The binder covered a largely helical surface of a PIN domain-containing protein from a Flavobacteriales bacterium. Two binder helices lay across a hydrophobic patch bordered by lysines, arginines and aspartates.

Target sequence: MKLLLDTHVLLWFQAGDQALPKAAEQAIRSEANEAFVSMVSFWEIGLKHSIGKLPLRKPLDVFLSTITEAAFQILPLDIPHIVASSALPLHHRDPFDRMLIGQAKHEGMHLITVDAQFRAYDVPLIGL

Starting binder: MKKLNEKEKEEAKEFLMKVFDNLLDGLIKNMNEEQLLKYLHIYFLAWEILKDRIEEGEEVNYDTLEEYFEKIDDEEFKEVFKKVIEKLKQ

Here is the predicted structure of the unmutated complex.
């Protein structure tokens, strides 16, 4: 399966945080799956860090490079992803999450998340 | 000074997302790929700032949005924003 991590799942996975459900961690680590991290998540992390909403123990560029050096595939943000996001029903209140949903729908990916609000969208989910 | 209660904060977030969903559509329709990436940065940053104002109990409405976005130093972005707001106000 092609898996797209939401930003919180990415942060928990990189930190080894036990808040990450075991089924989600196992799916990410499985060699049967292709785990993707979106450039949207890098953008969210960078913006939230810059306004003091996401403290990091290391410099931002160092933190982001640990993600790019991991076994993840990086999903760039493309025009079709943005178009798919703008066509979503208005259920979710976070444009970063809506962009990730648009990407997952367009690319045919399972979205890994613990946020129950994602159930409102027609996208396969792991982590609930 | 009046601060929003929890119900009013939720209503303000719903309003904000409605505006931002229409703003994203307006950006897609009026910007080339290079401009769109630049303006998405403005878009996401504005979301985080305005959402935080709502969480602190500040009112967010068409007037406060117009005030915020008028400070953006980009006339093409401001023109798209104005069109979106006019359409939403009818």
């Amino acid at each position: 399966m092609k898996l797209l991590l939401d930003t919180h799942v990415l942060l928990w996975f990189q930190a080894g945080d036990q808040a990450l459900p075991k089924a989600a961690e196992q799916a990410i680590r499985s060699e049967a799956n292709e785990a993707f991290v979106s450039m949207v998540s890098f953008w969210e992390i960078g913006l939230k860090h810059s306004i003091g909403k996401l403290p990091l123990r290391k410099p931002l560029d160092v933190f982001l490079s640990t993600i790019t050096e991991a076994a993840f595939q990086i999903l760039p943000l493309d025009i079709p992803h943005i178009v798919a996001s703008s066509a979503l029903p208005l259920h979710h209140r976070d444009p970063f999450d809506r962009m990730l949903i648009g990407q997952a729908k367009h690319e045919g990916m399972h979205l890994i998340t613990v946020d129950a609000q994602f159930r409102a969208y027609d996208v396969p989910l792991i982590g609930l | 000074m009046k601060k929003l209660n929890e119900k009013e904060k939720e209503e303000a977030k719903e309003f904000l997302m409605k505006v931002f969903d229409n703003l994203l559509d307006g950006l897609i329709k009026n910007m080339n790929e290079e401009q769109l990436l630049k303006y998405l940065h403005i878009y996401f940053l504005a979301w985080e700032i305005l959402k935080d104002r709502i969480e602190e109990g500040e009112e967010v409405n068409y007037d406060t949005l117009e005030e915020y976005f008028e400070k953006i130093d980009d006339e093409e972005f401001k023109e798209v924003f104005k069109k979106v707001i006019e359409k939403l106000k009818q």

Nothing was measured: all structures and effects here came from computational prediction.

## Trial 1: Tyr43 and Trp47

The binder received phenylalanine in place of Tyr43 and glycine in place of Trp47. Both original rings touched target Pro95, and the tryptophan also reached target Arg93 and Asp94. Predicted affinity fell sharply, and no reliable binding pose emerged. Glycine probably removed a broad contact and weakened the helix, though the swaps were not separated.

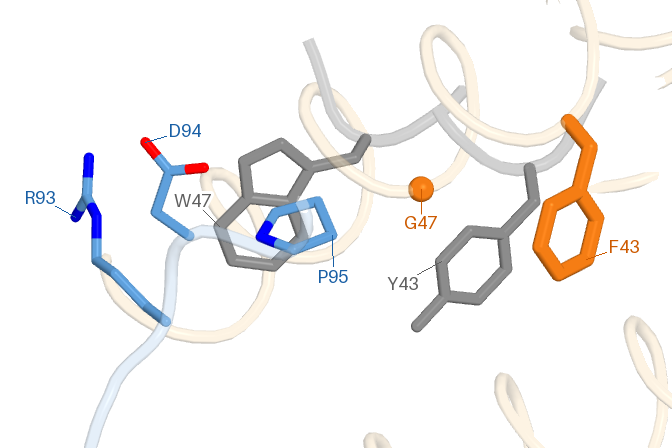
Glycine in place of Trp47 and phenylalanine in place of Tyr43 near target Arg93, Asp94 and Pro95, with old side chains gray, new ones orange and target residues blue. Here and below, any dashes link polar atoms that lie close in one sampled model; only those that persist from model to model count as bonds in the text.

## Trial 2: Asp25 and Glu48

Glutamate went in place of Asp25, which had no consistent contact, and lysine in place of Glu48, which lay against target Lys48, Ile51 and Phe96. Computed binding went far down, leaving the binder's placement uncertain. Repulsion between the new lysine and the target's nearby lysines was a plausible cause.

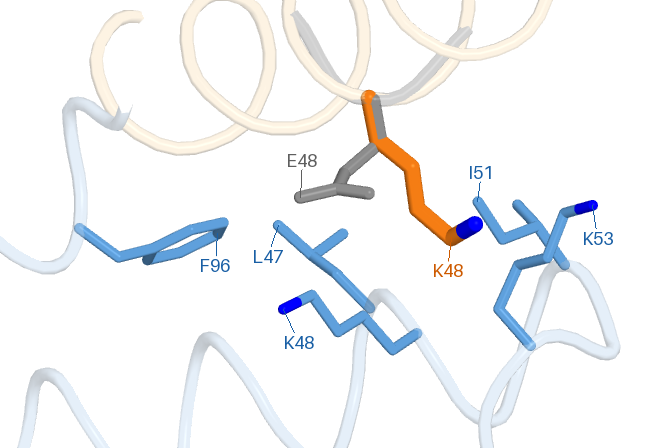
Lysine in place of Glu48, overlaid on the earlier pose near target Lys48, Ile51 and Lys53.

## Trial 3: Ile28 and Asp52

This trial put phenylalanine in place of Ile28, which touched target Ile82 and Val83, and tyrosine in place of Asp52, which formed a salt bridge with target Lys53. The variant ranked far worse and could not be positioned confidently. Crowding by the phenylalanine or loss of the charge pair may have been responsible.

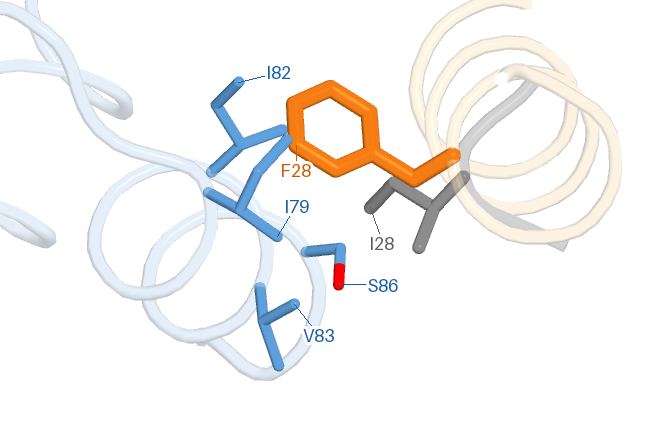
Phenylalanine in place of Ile28, overlaid on the earlier pose near target Ile82 and Val83.

## Trial 4: Asp21 and Leu40

Serine was tried in place of Asp21, with phenylalanine in place of Leu40. The aspartate had paired with target Arg98 and touched target Leu90, while the leucine rested on target Trp43 and Ile82. The predicted effect was strongly negative. With no dependable pose, a lost salt bridge and excess bulk remained only possible explanations.

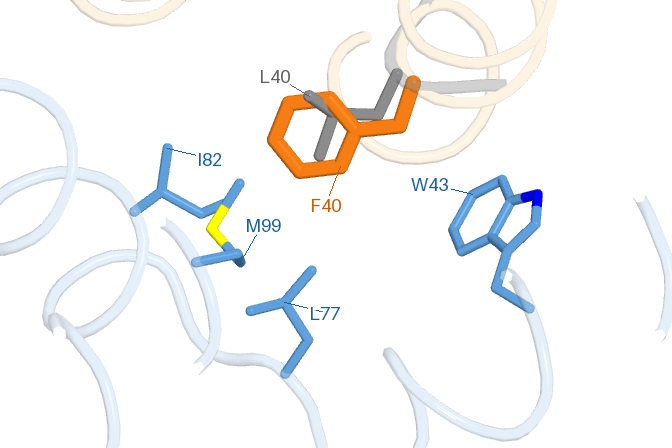
Phenylalanine in place of Leu40, near target Trp43, Leu77, Ile82 and Met99.

## Trial 5: Asp21 and Leu45

The binder took asparagine in place of Asp21, the partner of target Arg98, and phenylalanine in place of Leu45, which touched target Leu47. Predicted affinity rose, and both swaps were carried forward.

Asn21 hydrogen-bonded to target Arg98 and the backbone of target Ser86, while Phe45 reached target Ile51 as well as Leu47. An amide can both donate and accept hydrogen bonds, and a ring can cover more hydrophobic surface than leucine, so either swap could have helped.

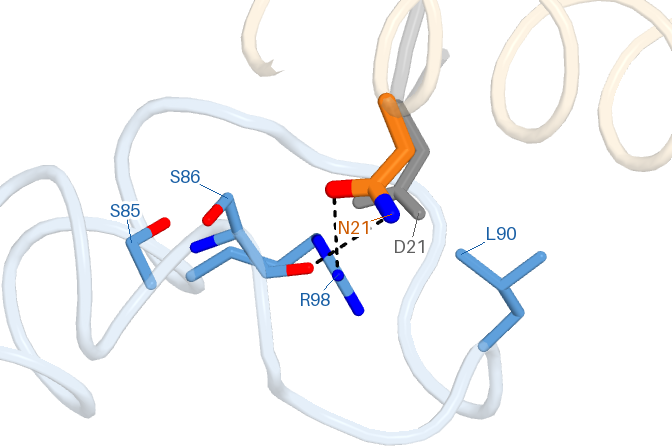
Asparagine in place of Asp21, near target Ser86, Leu90 and Arg98.

## Trial 6: Asn21 and Phe44

Serine went in place of Asn21, which bonded to target Ser86 and Arg98, and tyrosine in place of Phe44, which sat against target Trp43, Pro95 and Phe96. Relative to the best design so far, predicted affinity decreased greatly.

Ser21 made neither hydrogen bond, Tyr44 kept the old ring's neighbors, and binder Phe45 lost target Ile51. Serine was probably too short, and the tyrosine hydroxyl may have suited its nonpolar surroundings poorly.

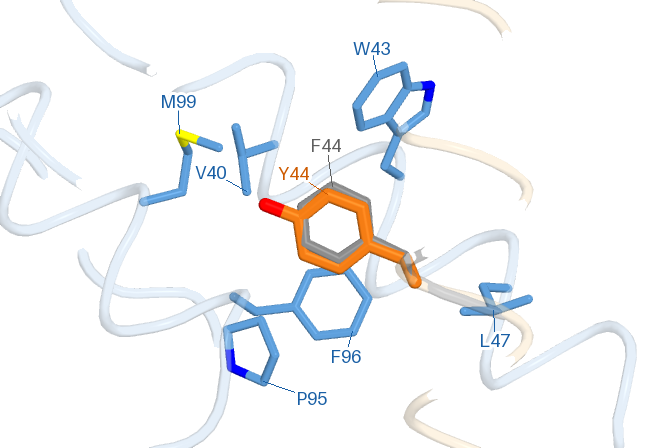
Tyrosine in place of Phe44, near target Trp43, Pro95 and Phe96.

## Trial 7: Asn21 and His41

The swaps were leucine in place of Asn21 and asparagine in place of His41. The originals had hydrogen-bonded to the target, the first to Ser86 and Arg98, the second to Trp43. Computed binding went down steeply. Leu21 still touched target Arg98, and Asn41 target Trp43, but their hydrogen bonds were gone, suggesting that contact alone was insufficient.

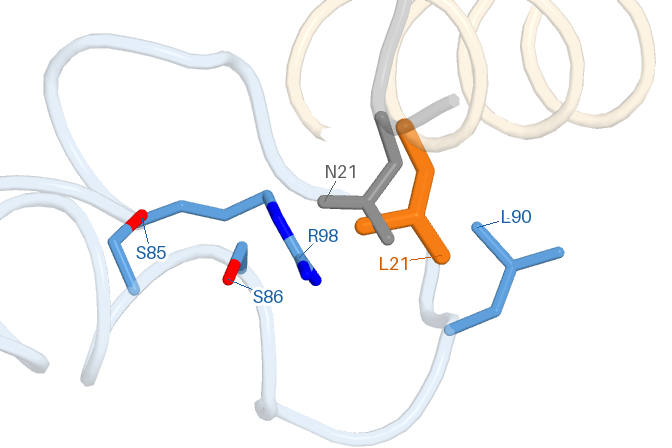
Leucine in place of Asn21, near target Ser86, Leu90 and Arg98.

## Trial 8: Glu33

Lysine was put in place of Glu33, which touched target Ile79 and lay close to the similarly charged target Asp78. Predicted affinity increased, and the swap joined the best design so far.

Lys33 kept the hydrophobic contact and formed a salt bridge with target Asp78. The gain belonged to this one swap, and most likely came from turning repulsion into attraction.

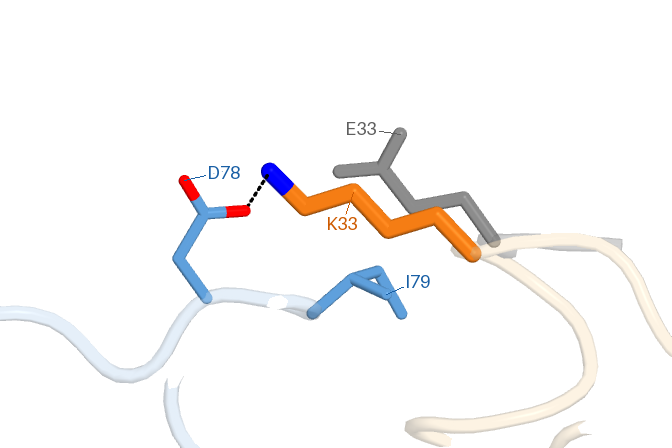
Lysine in place of Glu33, near target Asp78 and Ile79.

## Trial 9: Met17

Aspartate went in place of Met17, which lay against target Arg93, Pro95 and Arg98. The predicted effect was negative. Asp17 only grazed the target, and binder Asn21 lost its bond to target Ser86. Despite the nearby arginines, methionine's flexible, nonpolar reach apparently mattered more than a complementary charge.

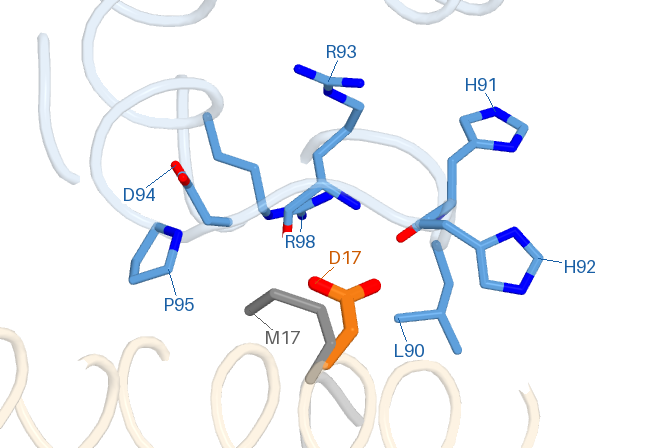
Aspartate in place of Met17, near target Arg93, Pro95 and Arg98.

## Trial 10: Glu10 and Asn21

Tyrosine was tried in place of both Glu10, which paired with target Arg93, and Asn21, which bonded to target Ser86 and Arg98. The design ranked worse. Tyr10 found no lasting contact, and Tyr21 leaned on target Leu90 and Arg98 without hydrogen bonds. The rings seemingly could not repay the lost polar interactions.

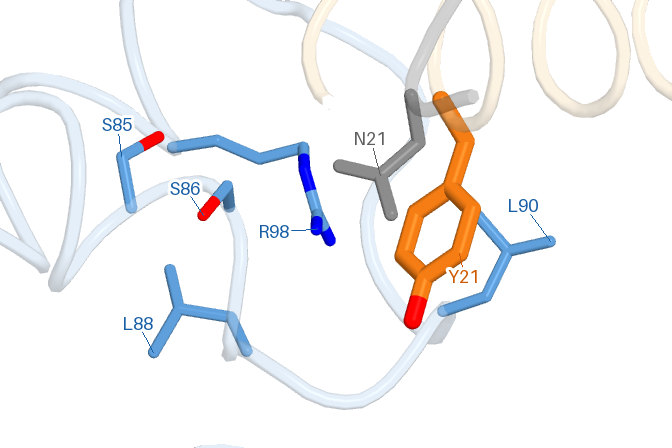
Tyrosine in place of Asn21, near target Ser86, Leu90 and Arg98.

## Trial 11: Leu40 and Glu48

The binder received tyrosine in place of both Leu40 and Glu48. The leucine had touched target Trp43 and Ile82; the glutamate had touched target Leu47, Ile51 and Phe96 and paired with target Lys48. Predicted affinity fell heavily, and the complex had no trustworthy arrangement. The rings may have crowded the interface while removing a useful charge.

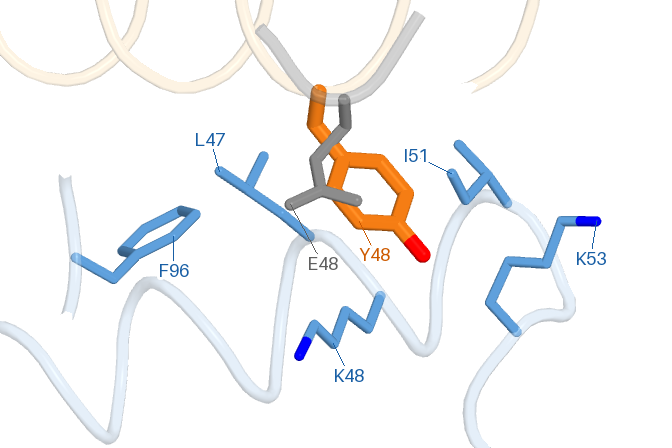
Tyrosine in place of Glu48, near target Lys48, Ile51 and Phe96.

## Trial 12: Leu24

Phenylalanine went in place of Leu24, which rested on target Ile82 and Ser86. The variant ranked far worse.

The ring added contacts with target Ser85 and Met99. However, binder Asn21 lost its bond to target Ser86, binder Ile28 left target Val83, and binder Lys33 lost its salt bridge. The extra bulk probably displaced its neighbors, a reason to look beyond the swapped residue.

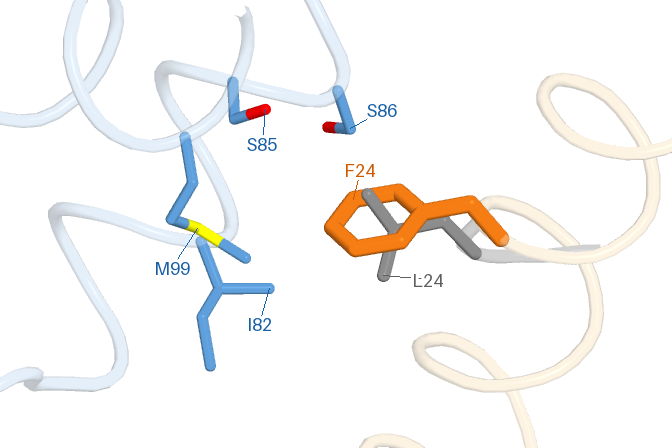
Phenylalanine in place of Leu24, near target Ile82, Ser85, Ser86 and Met99.

## Trial 13: Leu40 and His41

This trial combined phenylalanine in place of Leu40, which touched target Trp43 and Ile82, with asparagine in place of His41, which bonded to that tryptophan. Computed binding went down. Phe40 met target Leu77, Ile82 and Met99, while Asn41 merely brushed target Trp43. A looser hold on the tryptophan was the likely cost.

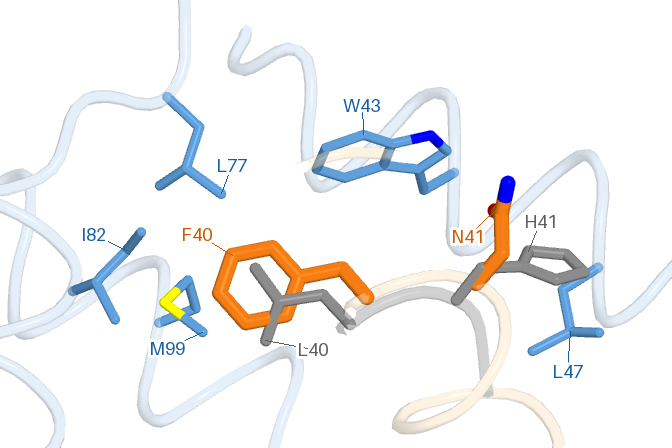
Phenylalanine in place of Leu40 and asparagine in place of His41, near target Trp43, Leu77 and Ile82.

## Trial 14: His41

Aspartate was put in place of His41, the hydrogen-bond partner of target Trp43. Predicted affinity was essentially unchanged, and histidine stayed. Asp41 preserved both the contact and the bond, suggesting that the interaction mattered more than which residue supplied it.

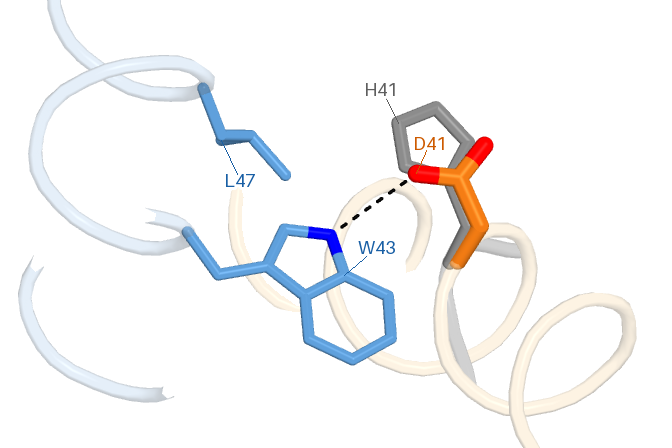
Aspartate in place of His41, near target Trp43 and Leu47.

## Trial 15: Tyr43 and Asp52

Phenylalanine went in place of Tyr43, by then only skimming target Pro95, and serine in place of Asp52, which paired with target Lys53. The predicted effect was strongly negative.

Phe43 settled against target Pro95, but Ser52 scarcely reached target Lys53, and binder Asn21 lost its bond to target Ser86. The missing salt bridge was a plausible cause, though neither swap was tested alone.

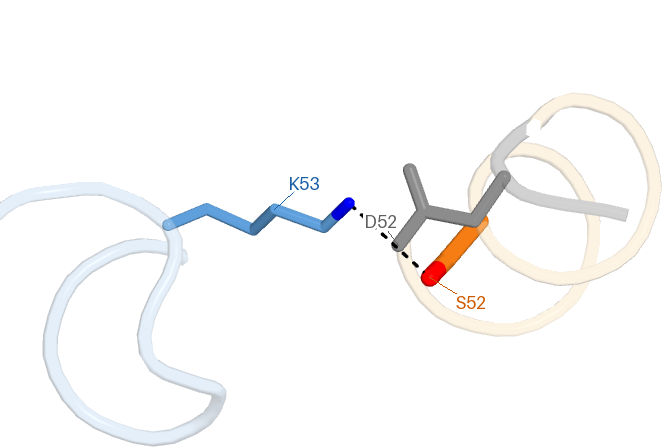
Serine in place of Asp52, near target Lys53.

## Trial 16: His41 and Trp47

The binder took leucine in place of His41, which bonded to target Trp43, and lysine in place of Trp47, which covered target Arg93 and Pro95. Predicted affinity decreased sharply, with no credible pose. Leucine's side chain cannot hydrogen-bond, and lysine brought positive charge near an arginine, so both may have hurt.

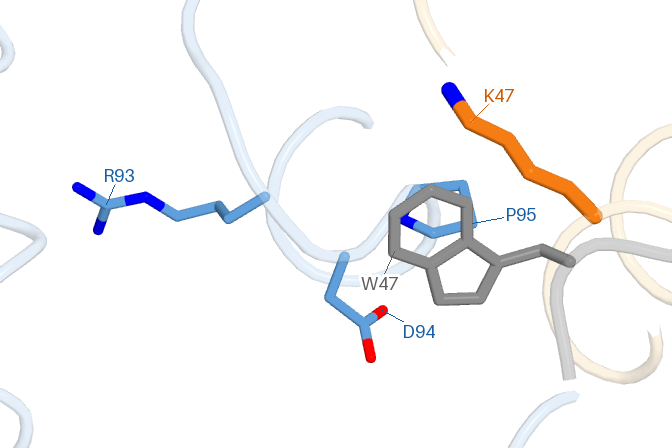
Lysine in place of Trp47, near target Arg93, Asp94 and Pro95.

## Trial 17: Glu14 and Asp25

Phenylalanine was tried in place of Glu14, with lysine in place of Asp25. The old residues had only grazed target Arg93 and Ser86, respectively. Computed binding went up, and both swaps were kept.

Phe14 rested on target Leu90 and Lys25 on target Ser86, while binder Glu48 gained a backbone hydrogen bond with target Lys53. Firmer contacts at two underused positions probably helped, although their shares could not be separated.

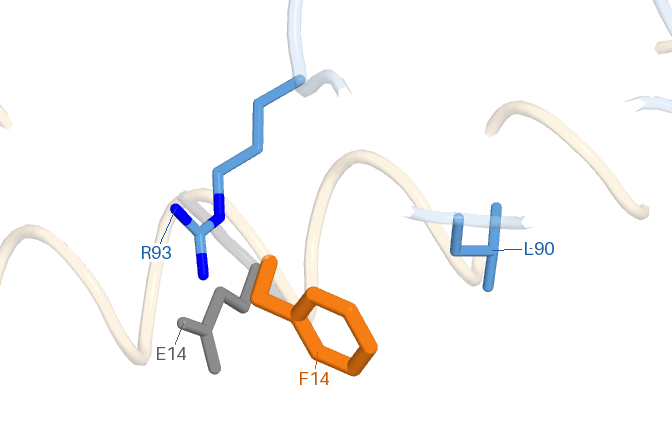
Phenylalanine in place of Glu14, near target Leu90 and Arg93.

## The resulting design

The best design overall came from trial 17 and ranked far better than the start, with a confidently predicted interface. It carried Phe14, Asn21, Lys25, Lys33 and Phe45.

Final binder: MKKLNEKEKEEAKFFLMKVFNNLLKGLIKNMNKEQLLKYLHIYFFAWEILKDRIEEGEEVNYDTLEEYFEKIDDEEFKEVFKKVIEKLKQ

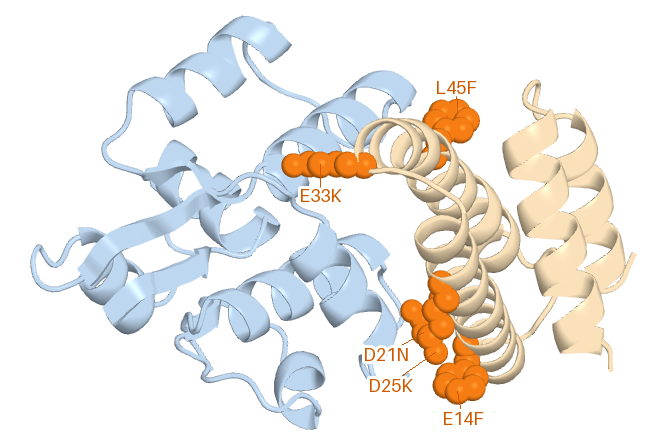
The final complex, with the target pale blue, the binder pale orange and side chains that differ from the start as orange spheres.

## What the predictions favored

The predictions favored a hydrophobic center that kept its fit: aliphatic binder residues at 24, 28 and 40 around target Ile82, and binder Met17, Phe44 and Trp47 around target Pro95. Phenylalanines at binder positions 14 and 45, facing target Leu90 and Ile51, and lysine at 25 each belonged to a favorable pair of swaps.

Around that center, they favored matched polar groups on the binder: an amide at 21 for target Ser86 and Arg98, a hydrogen-bond partner at 41 for target Trp43, a positive charge at 33 for target Asp78, and acids at 48 and 52 near target Lys48 and Lys53.

The clearest things to avoid were phenylalanine at binder position 24 and a short acid at 17. Paired swaps also argued against rings at 28 or 40, a hydroxyl on Phe44, and giving up the binder's Asn21, Trp47, Glu48 or Asp52.